Mutational analysis of a nanobody directed at a Wadjet JetD domain

The target is a Wadjet protein JetD C-terminal domain-containing protein from Gammaproteobacteria, with the sequence: MGQRERTAVKRRIGSGTQPYRCAVHYWGDIDTHDVAILDQLRAHLPDAESFLMDRETLMAHPSQWVTEPQPVRRDLPRLTREEQALYDDLRDNRIRPCLRLEQERIGFGWIERALDRLLLGRCA

The binder is a nanobody (VHH), with the starting sequence: DVQLVESGGGLVQPGGSLRLSCAASGDISNIVGMGWYRQAPGKQRELVATINSDGDTYYADSVKGRFTISRDNAKNTVYLQMNSLRPEDTAVYYCNAYIRGYGSRSREYWGQGTLVTVSS

The site comprises the target's helical residues Arg55, Glu56, Met59, Ala60, Pro62, Ser63 and Arg81, together with its loop residues His61, Trp65, Arg94, Ile95 and Arg96. Numbering runs sequentially along each chain and follows no antibody scheme. All structures and binding changes described here are computed, not measured. Each variant is built on, and compared with, the best design so far, called the working design. Mutations always refer to the nanobody.

1. Val32→Ala + Tyr58→Arg alters two loops. Val32, in CDR1, rests on the target's Ala60 and Trp110, while Tyr58, in CDR2, lies against its Pro62, Trp65 and Arg96. Relative to the working design, the pair is predicted to weaken the association greatly, and it is discarded. No reliable bound arrangement emerges. Alanine offers less nonpolar surface, and arginine may be repelled by the target's Arg96, but the two effects cannot be separated.

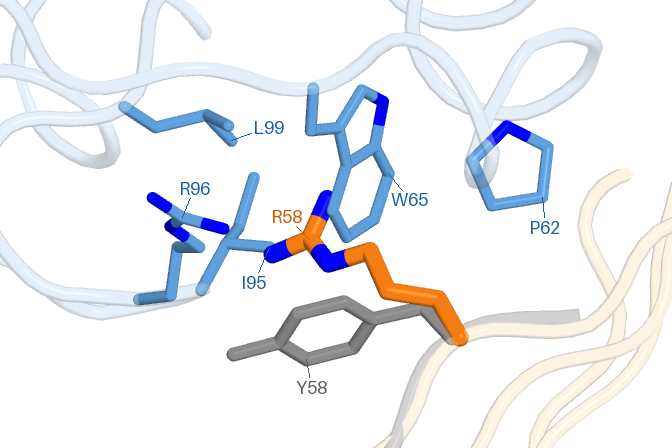
Tyr58→Arg laid onto the earlier pose near target Pro62, Trp65 and Arg96, with the old side chain gray, the new one orange and target residues blue. The close-ups each come from a single predicted structure, whose polar contacts are dashed; the text counts only contacts that most of the models share.

2. Tyr98→Arg replaces a CDR3 ring that lies against the target's Arg55 and Met59. The variant is predicted to lose much of its affinity and is set aside. Its position on the target becomes uncertain. A ring suits methionine and the aliphatic stem of arginine, so the likely cost is lost packing, compounded by a positive charge beside the target's Arg55.

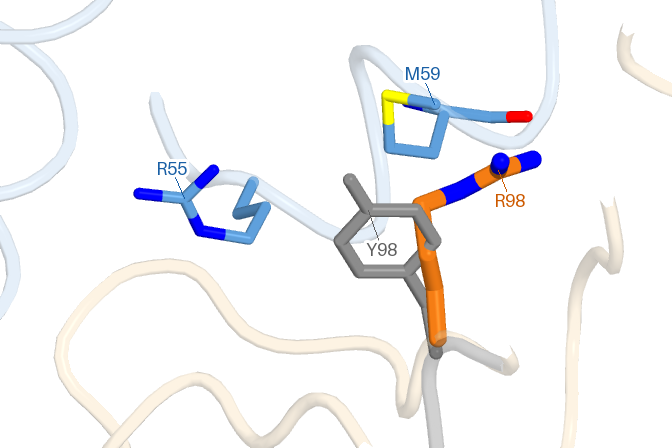
Tyr98→Arg laid onto the earlier pose, with target Arg55 and Met59.

3. Asn52→Phe + Ser104→Ala changes a CDR2 residue that hydrogen-bonds to the backbone of the target's Ala60 and touches both Ala60 and Pro62, along with a CDR3 serine that has no lasting contact. In the model, the variant looks like a far worse binder than the working design, and it is dropped. It cannot be placed with confidence. Phenylalanine may be too bulky so close to the target backbone, although Ser104→Ala could also contribute.

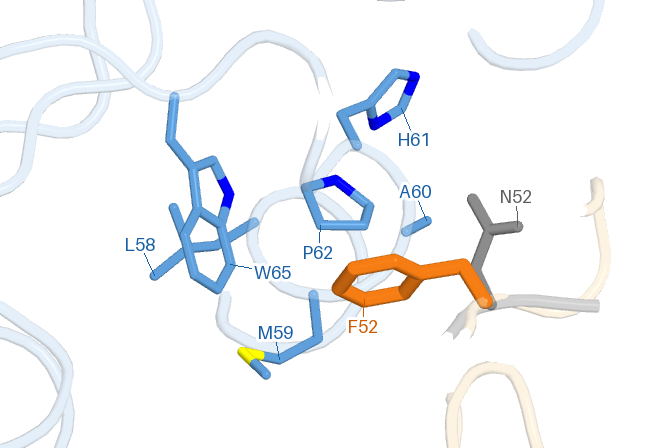
Asn52→Phe laid onto the earlier pose, with target Met59, Ala60, His61 and Pro62.

4. Glu108→Asp shortens an acidic CDR3 side chain that makes no persistent contact with the target. If it is applied, binding is expected to go up, and the variant becomes the working design. Asp108 forms a salt bridge with the target's Arg55. The nanobody's Arg100 leaves the like-charged target Arg117 and pairs with target Glu56, which Tyr98 now also touches, while Val32 reaches target Met59. The shorter side chain probably positions its carboxylate better, letting CDR3 match both charges on this helix.

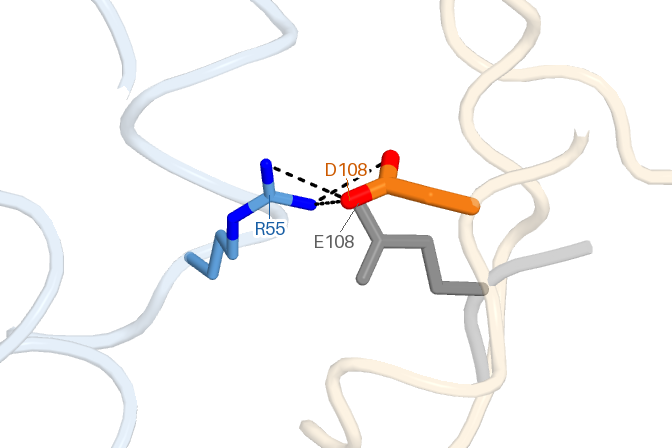
Glu108→Asp, with target Arg55.

5. Thr50→Asn affects a CDR2 residue nestled against the target's Pro62 and Trp65. Relative to the working design, it is computed to weaken the association sharply, so threonine stays. The model finds no convincing complex. Threonine's compact, branched shape and methyl group plausibly suit these two rings better than a polar amide, which is costly to remove from water.

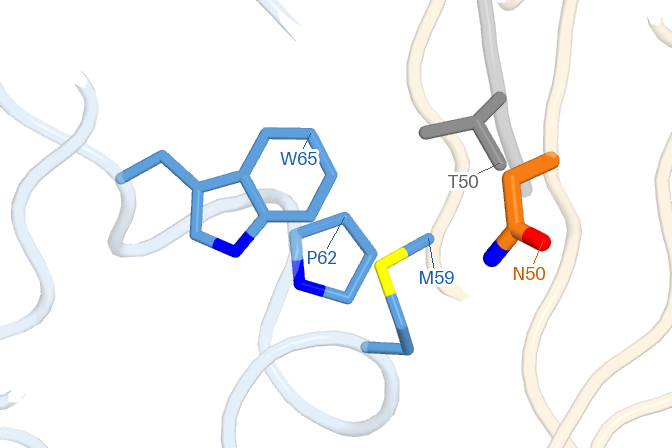
Thr50→Asn, with target Met59, Pro62 and Trp65.

6. Val32→Asp + Tyr98→Asp puts carboxylates in place of a valine touching the target's Met59 and Ala60 and a tyrosine touching its Arg55, Glu56 and Met59. The variant suffers a large predicted loss of affinity and is not retained. No dependable binding geometry is found. Either charge could be unwelcome against the target's Met59, and Asp98 might also be repelled by its Glu56.

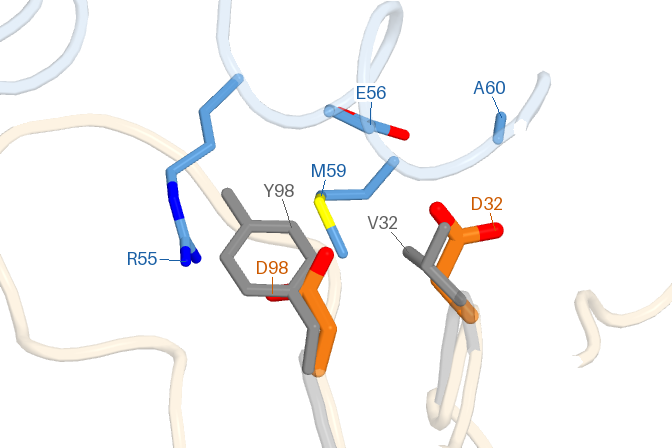
Val32→Asp + Tyr98→Asp laid onto the earlier pose, with target Arg55, Glu56, Met59 and Ala60.

7. Tyr58→Glu exchanges the ring lying on the target's Pro62, Trp65 and Arg96 for an acidic side chain. The modelled variant looks like a much worse binder than the working design and is rejected. Its placement is unresolved, despite the apparent charge match with the target's Arg96. A long, flexible, charged side chain may fit poorly over the proline and tryptophan, which could also apply to the arginine in variant 1.

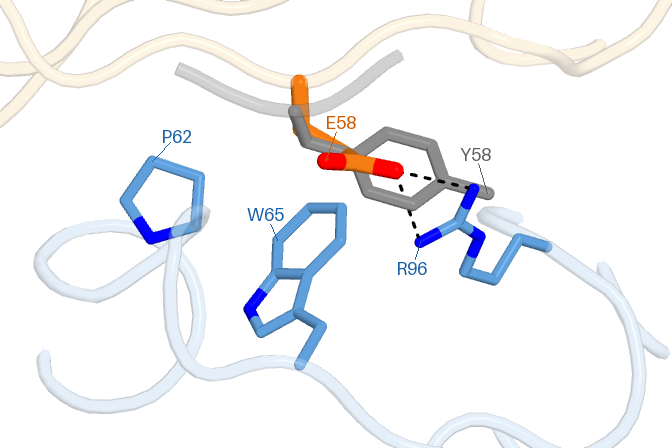
Tyr58→Glu, with target Pro62, Trp65 and Arg96.

8. Tyr102→Phe removes the hydroxyl from a CDR3 residue with no regular partner on the target. If this change is made, binding is predicted to stay about level, and the working design stands. Phenylalanine likewise makes no lasting contact, which suggests that the hydroxyl contributes little to the interface.

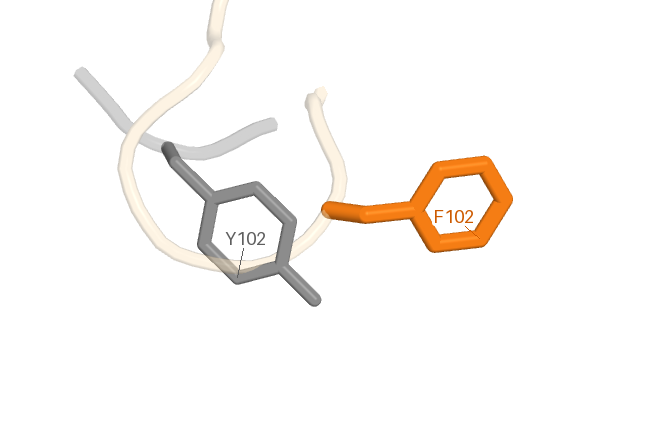
Tyr102→Phe, with the old binder laid onto the new pose and no target residue close enough to draw.

9. Arg107→Ser removes a positive charge from CDR3 at a position that has no stable target contact. Relative to the working design, it strengthens the predicted association and is carried forward. Ser107 only grazes the target's Arg55, and the nanobody's Val32, Leu47 and Tyr98 lose contact with target Ala60, Trp65 and Glu56, respectively. These contacts do not explain the gain, though less positive charge near the target's Arg55 may help.

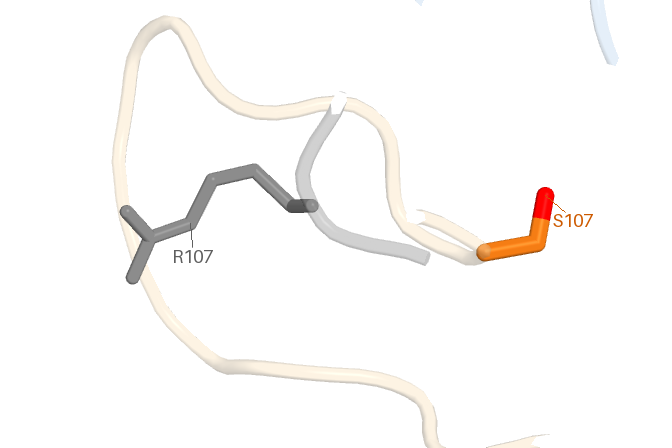
Arg107→Ser, with the old binder laid onto the new pose and no target residue near enough to show.

10. Gly33→Ala + Thr57→Ala changes a CDR1 glycine without a consistent contact and a CDR2 threonine whose backbone hydrogen-bonds to that of the target's Ser63. The variant gains affinity in the model, and both mutations enter the working design. The nanobody shifts, bringing Ala33 against the target's Met59 and leaving Ala57 just brushing its Pro62 and Ser63. Val32 and Leu47 regain target Ala60 and Trp65, respectively. The new methyl group may fill a small gap beside the methionine, but neither mutation is tested alone.

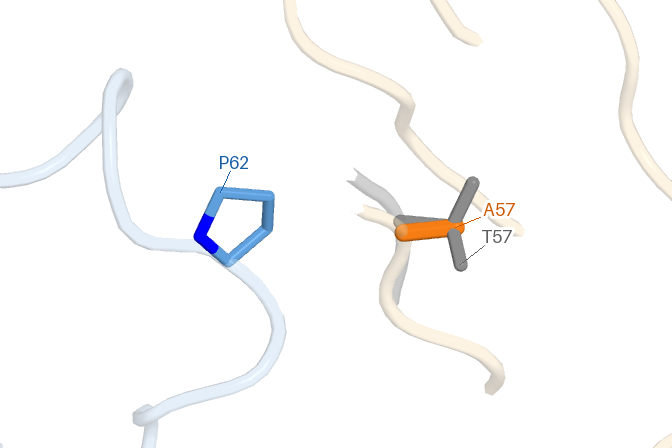
Thr57→Ala, with target Pro62.

11. Ala33→Trp + Tyr58→Glu enlarges the residue touching the target's Met59 and replaces the ring on its Pro62, Trp65 and Arg96. By prediction, this looks like a far worse binder than the working design, and neither mutation is kept. No well-defined complex results. Tryptophan may crowd the target helix, but Tyr58→Glu produced a large loss by itself in variant 7 and could account for this one.

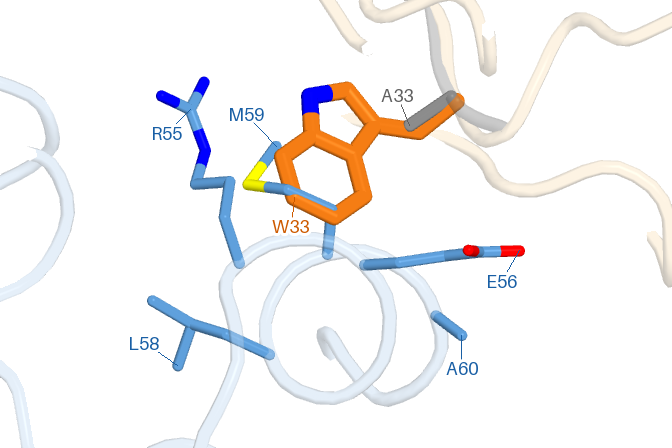
Ala33→Trp laid onto the earlier pose, with target Arg55, Glu56, Met59 and Ala60.

12. Asp56→Tyr + Tyr58→Asp swaps two CDR2 side chains. Asp56 touches the target's Ser63 and hydrogen-bonds to both its side chain and its backbone, while Tyr58 covers target Pro62, Trp65 and Arg96. If the swap is applied, computed binding stays roughly flat, so it is not adopted. Tyr56 touches Ser63 without the hydrogen bonds. Asp58 still meets Pro62 and Trp65 and forms a salt bridge with Arg96, which the nanobody's framework Leu47 now also touches and engages through a backbone hydrogen bond. Gains and losses may cancel. Negative charge is evidently tolerable at position 58 here, so glutamate's length may have been the difficulty, although the surrounding sequences differ.

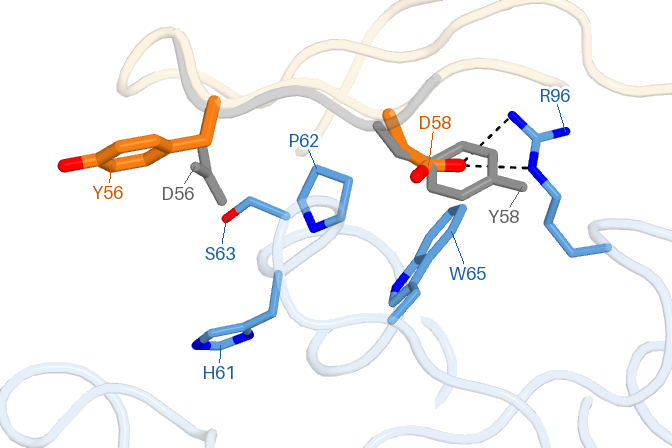
Asp56→Tyr + Tyr58→Asp, with target Pro62, Ser63, Trp65 and Arg96.

13. Asn52→Ser + Ser104→Gly shrinks both the asparagine that contacts the target's Ala60 and Pro62, hydrogen-bonding to the Ala60 backbone, and the CDR3 serine that has no steady partner. Relative to the working design, the pair is predicted to strengthen the association, and both mutations are retained. Ser52 touches Ala60 without the hydrogen bond, and Gly104 stays clear of the target. The nanobody's Ser106 gains a hydrogen bond to target Glu56, while Val32 leaves target Met59 and Ala60. A small residue at 52 may permit a closer fit, consistent with variant 3, but added CDR3 flexibility from glycine is also a possible cause.

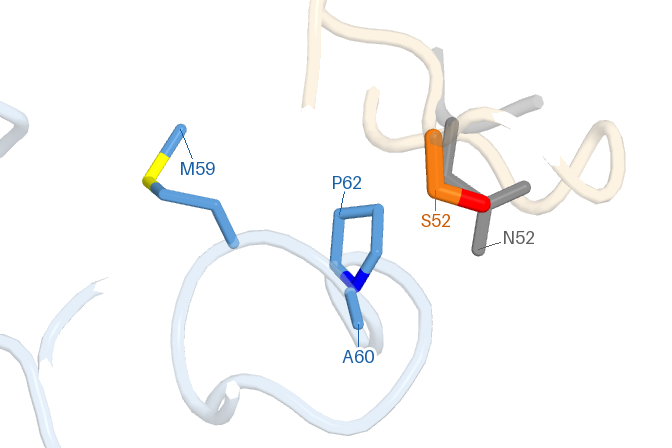
Asn52→Ser, with target Met59, Ala60 and Pro62.

14. Tyr58→Ser puts a small hydroxyl side chain where the ring meets the target's Pro62, Trp65 and Arg96. The variant essentially keeps its predicted affinity, and tyrosine remains in the working design. Ser58 still touches Pro62 and Trp65, and it hydrogen-bonds to the Pro62 backbone and to Arg96. The nanobody's Tyr59 adds a backbone hydrogen bond to Arg96. Short-range polar bonds appear able to compensate for the ring.

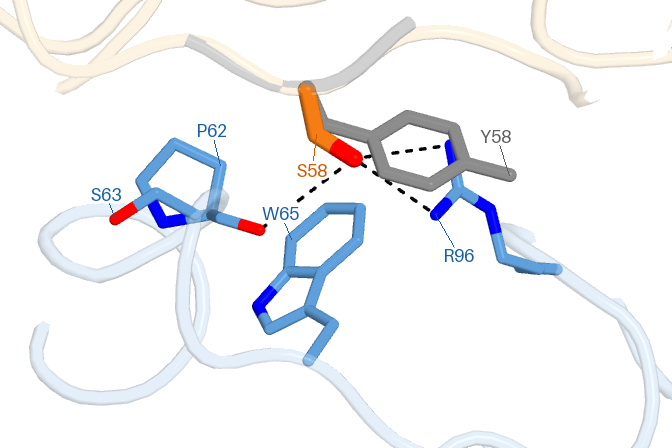
Tyr58→Ser, with target Pro62, Ser63, Trp65 and Arg96.

15. Tyr98→Lys places a flexible, positive side chain where tyrosine now rests on the target's Arg55 and Glu56. The computed variant looks like a worse binder than the working design and is not taken further. The nanobody moves, and Lys98 lies against target Met59 without pairing with Glu56. Ser106 loses its hydrogen bond to that glutamate, and relief of a like-charge approach between nanobody Arg105 and target Arg81 does not make up the difference. As in variants 2 and 6, a charged side chain seems a poor substitute for this ring.

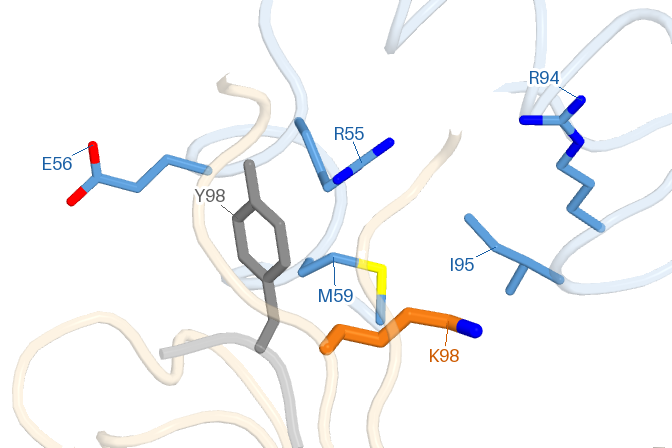
Tyr98→Lys, with target Arg55, Glu56 and Met59.

16. Tyr98→Phe + Asp108→Phe removes the hydroxyl from the ring on the target's Arg55 and Glu56, and replaces the aspartate that forms a salt bridge with Arg55. If both are applied, binding is expected to stay much the same, and the working design is unchanged. Phe98 keeps both contacts and adds target Met59, while Phe108 lies on target Met59 and Ile95. The nanobody's Val32 returns to target Met59 and Ala60, and Ser106 makes a backbone hydrogen bond to target Arg55. Added nonpolar contact plausibly offsets the lost salt bridge.

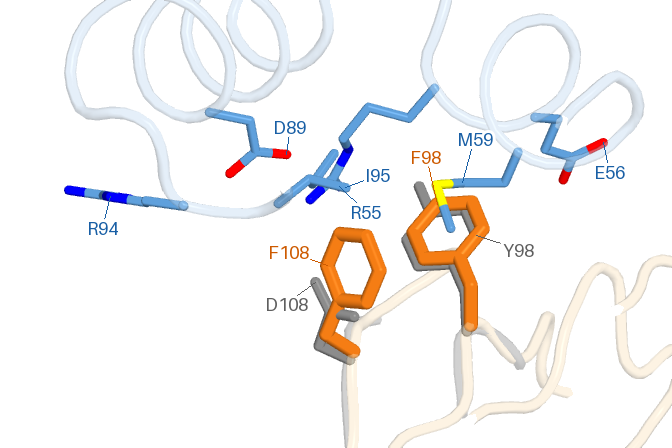
Tyr98→Phe + Asp108→Phe, with target Arg55, Glu56, Met59 and Ile95.

17. Ser53→Tyr + Arg105→Pro changes a CDR2 serine with no enduring contact and a CDR3 arginine that sits near the target's like-charged Arg81. Relative to the working design, the pair does not appreciably alter the predicted association and is left out. Neither new residue holds a contact with the target. The repulsion may have been minor, or its removal may be offset by another effect of the pair.

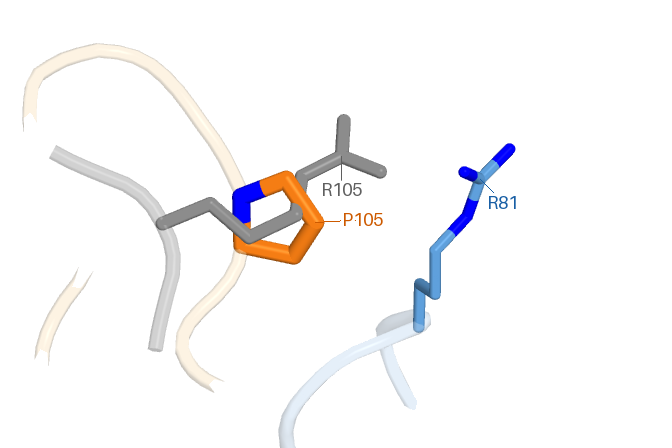
Arg105→Pro, with target Arg81.

The best design overall is variant 13, which carries Gly33→Ala + Asn52→Ser + Thr57→Ala + Ser104→Gly + Arg107→Ser + Glu108→Asp. It is predicted to bind far better than the starting nanobody, and its interface is modelled with confidence. Its sequence is: DVQLVESGGGLVQPGGSLRLSCAASGDISNIVAMGWYRQAPGKQRELVATISSDGDAYYADSVKGRFTISRDNAKNTVYLQMNSLRPEDTAVYYCNAYIRGYGGRSSDYWGQGTLVTVSS

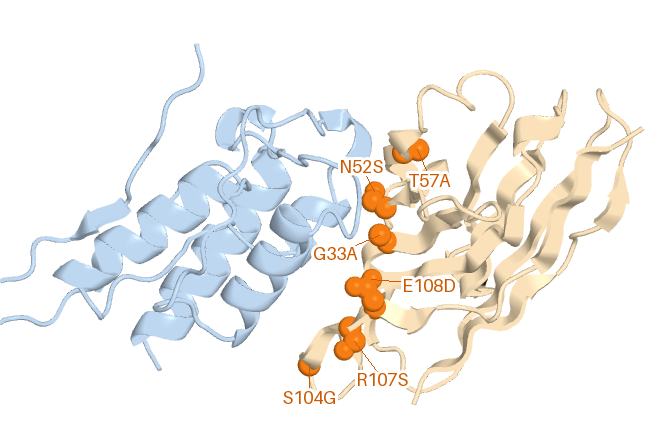
The whole final complex, with the target pale blue, the binder pale orange and the side chains that differ from the start as orange spheres.

The predictions favor a binder that engages two neighbouring patches of this target. At the target's Arg55, Glu56 and Met59, they favor an aromatic ring at nanobody position 98, with Asp108 paired to Arg55 and with Arg100 and Ser106 engaging Glu56. Phenylalanine at both 98 and 108 is a comparable alternative, and serine is preferred to arginine at 107. Small residues at 33 and 52 appear to suit the target's Met59 and Ala60, although each was introduced alongside another mutation.

At the target's Pro62, Ser63, Trp65, Ile95 and Arg96, the predictions favor Thr50 against the two rings, supported by Leu47 on Trp65 and Ile95 and by Asp56 hydrogen-bonded to Ser63. Nanobody position 58 accepts either tyrosine or a short polar side chain able to bond with Arg96. The models argue against charge at 98, asparagine at 50 and long charged side chains at 58. Less certainly, because the evidence comes from paired mutations, they also disfavor replacing Val32 with alanine or aspartate and placing bulky rings at 33 or 52.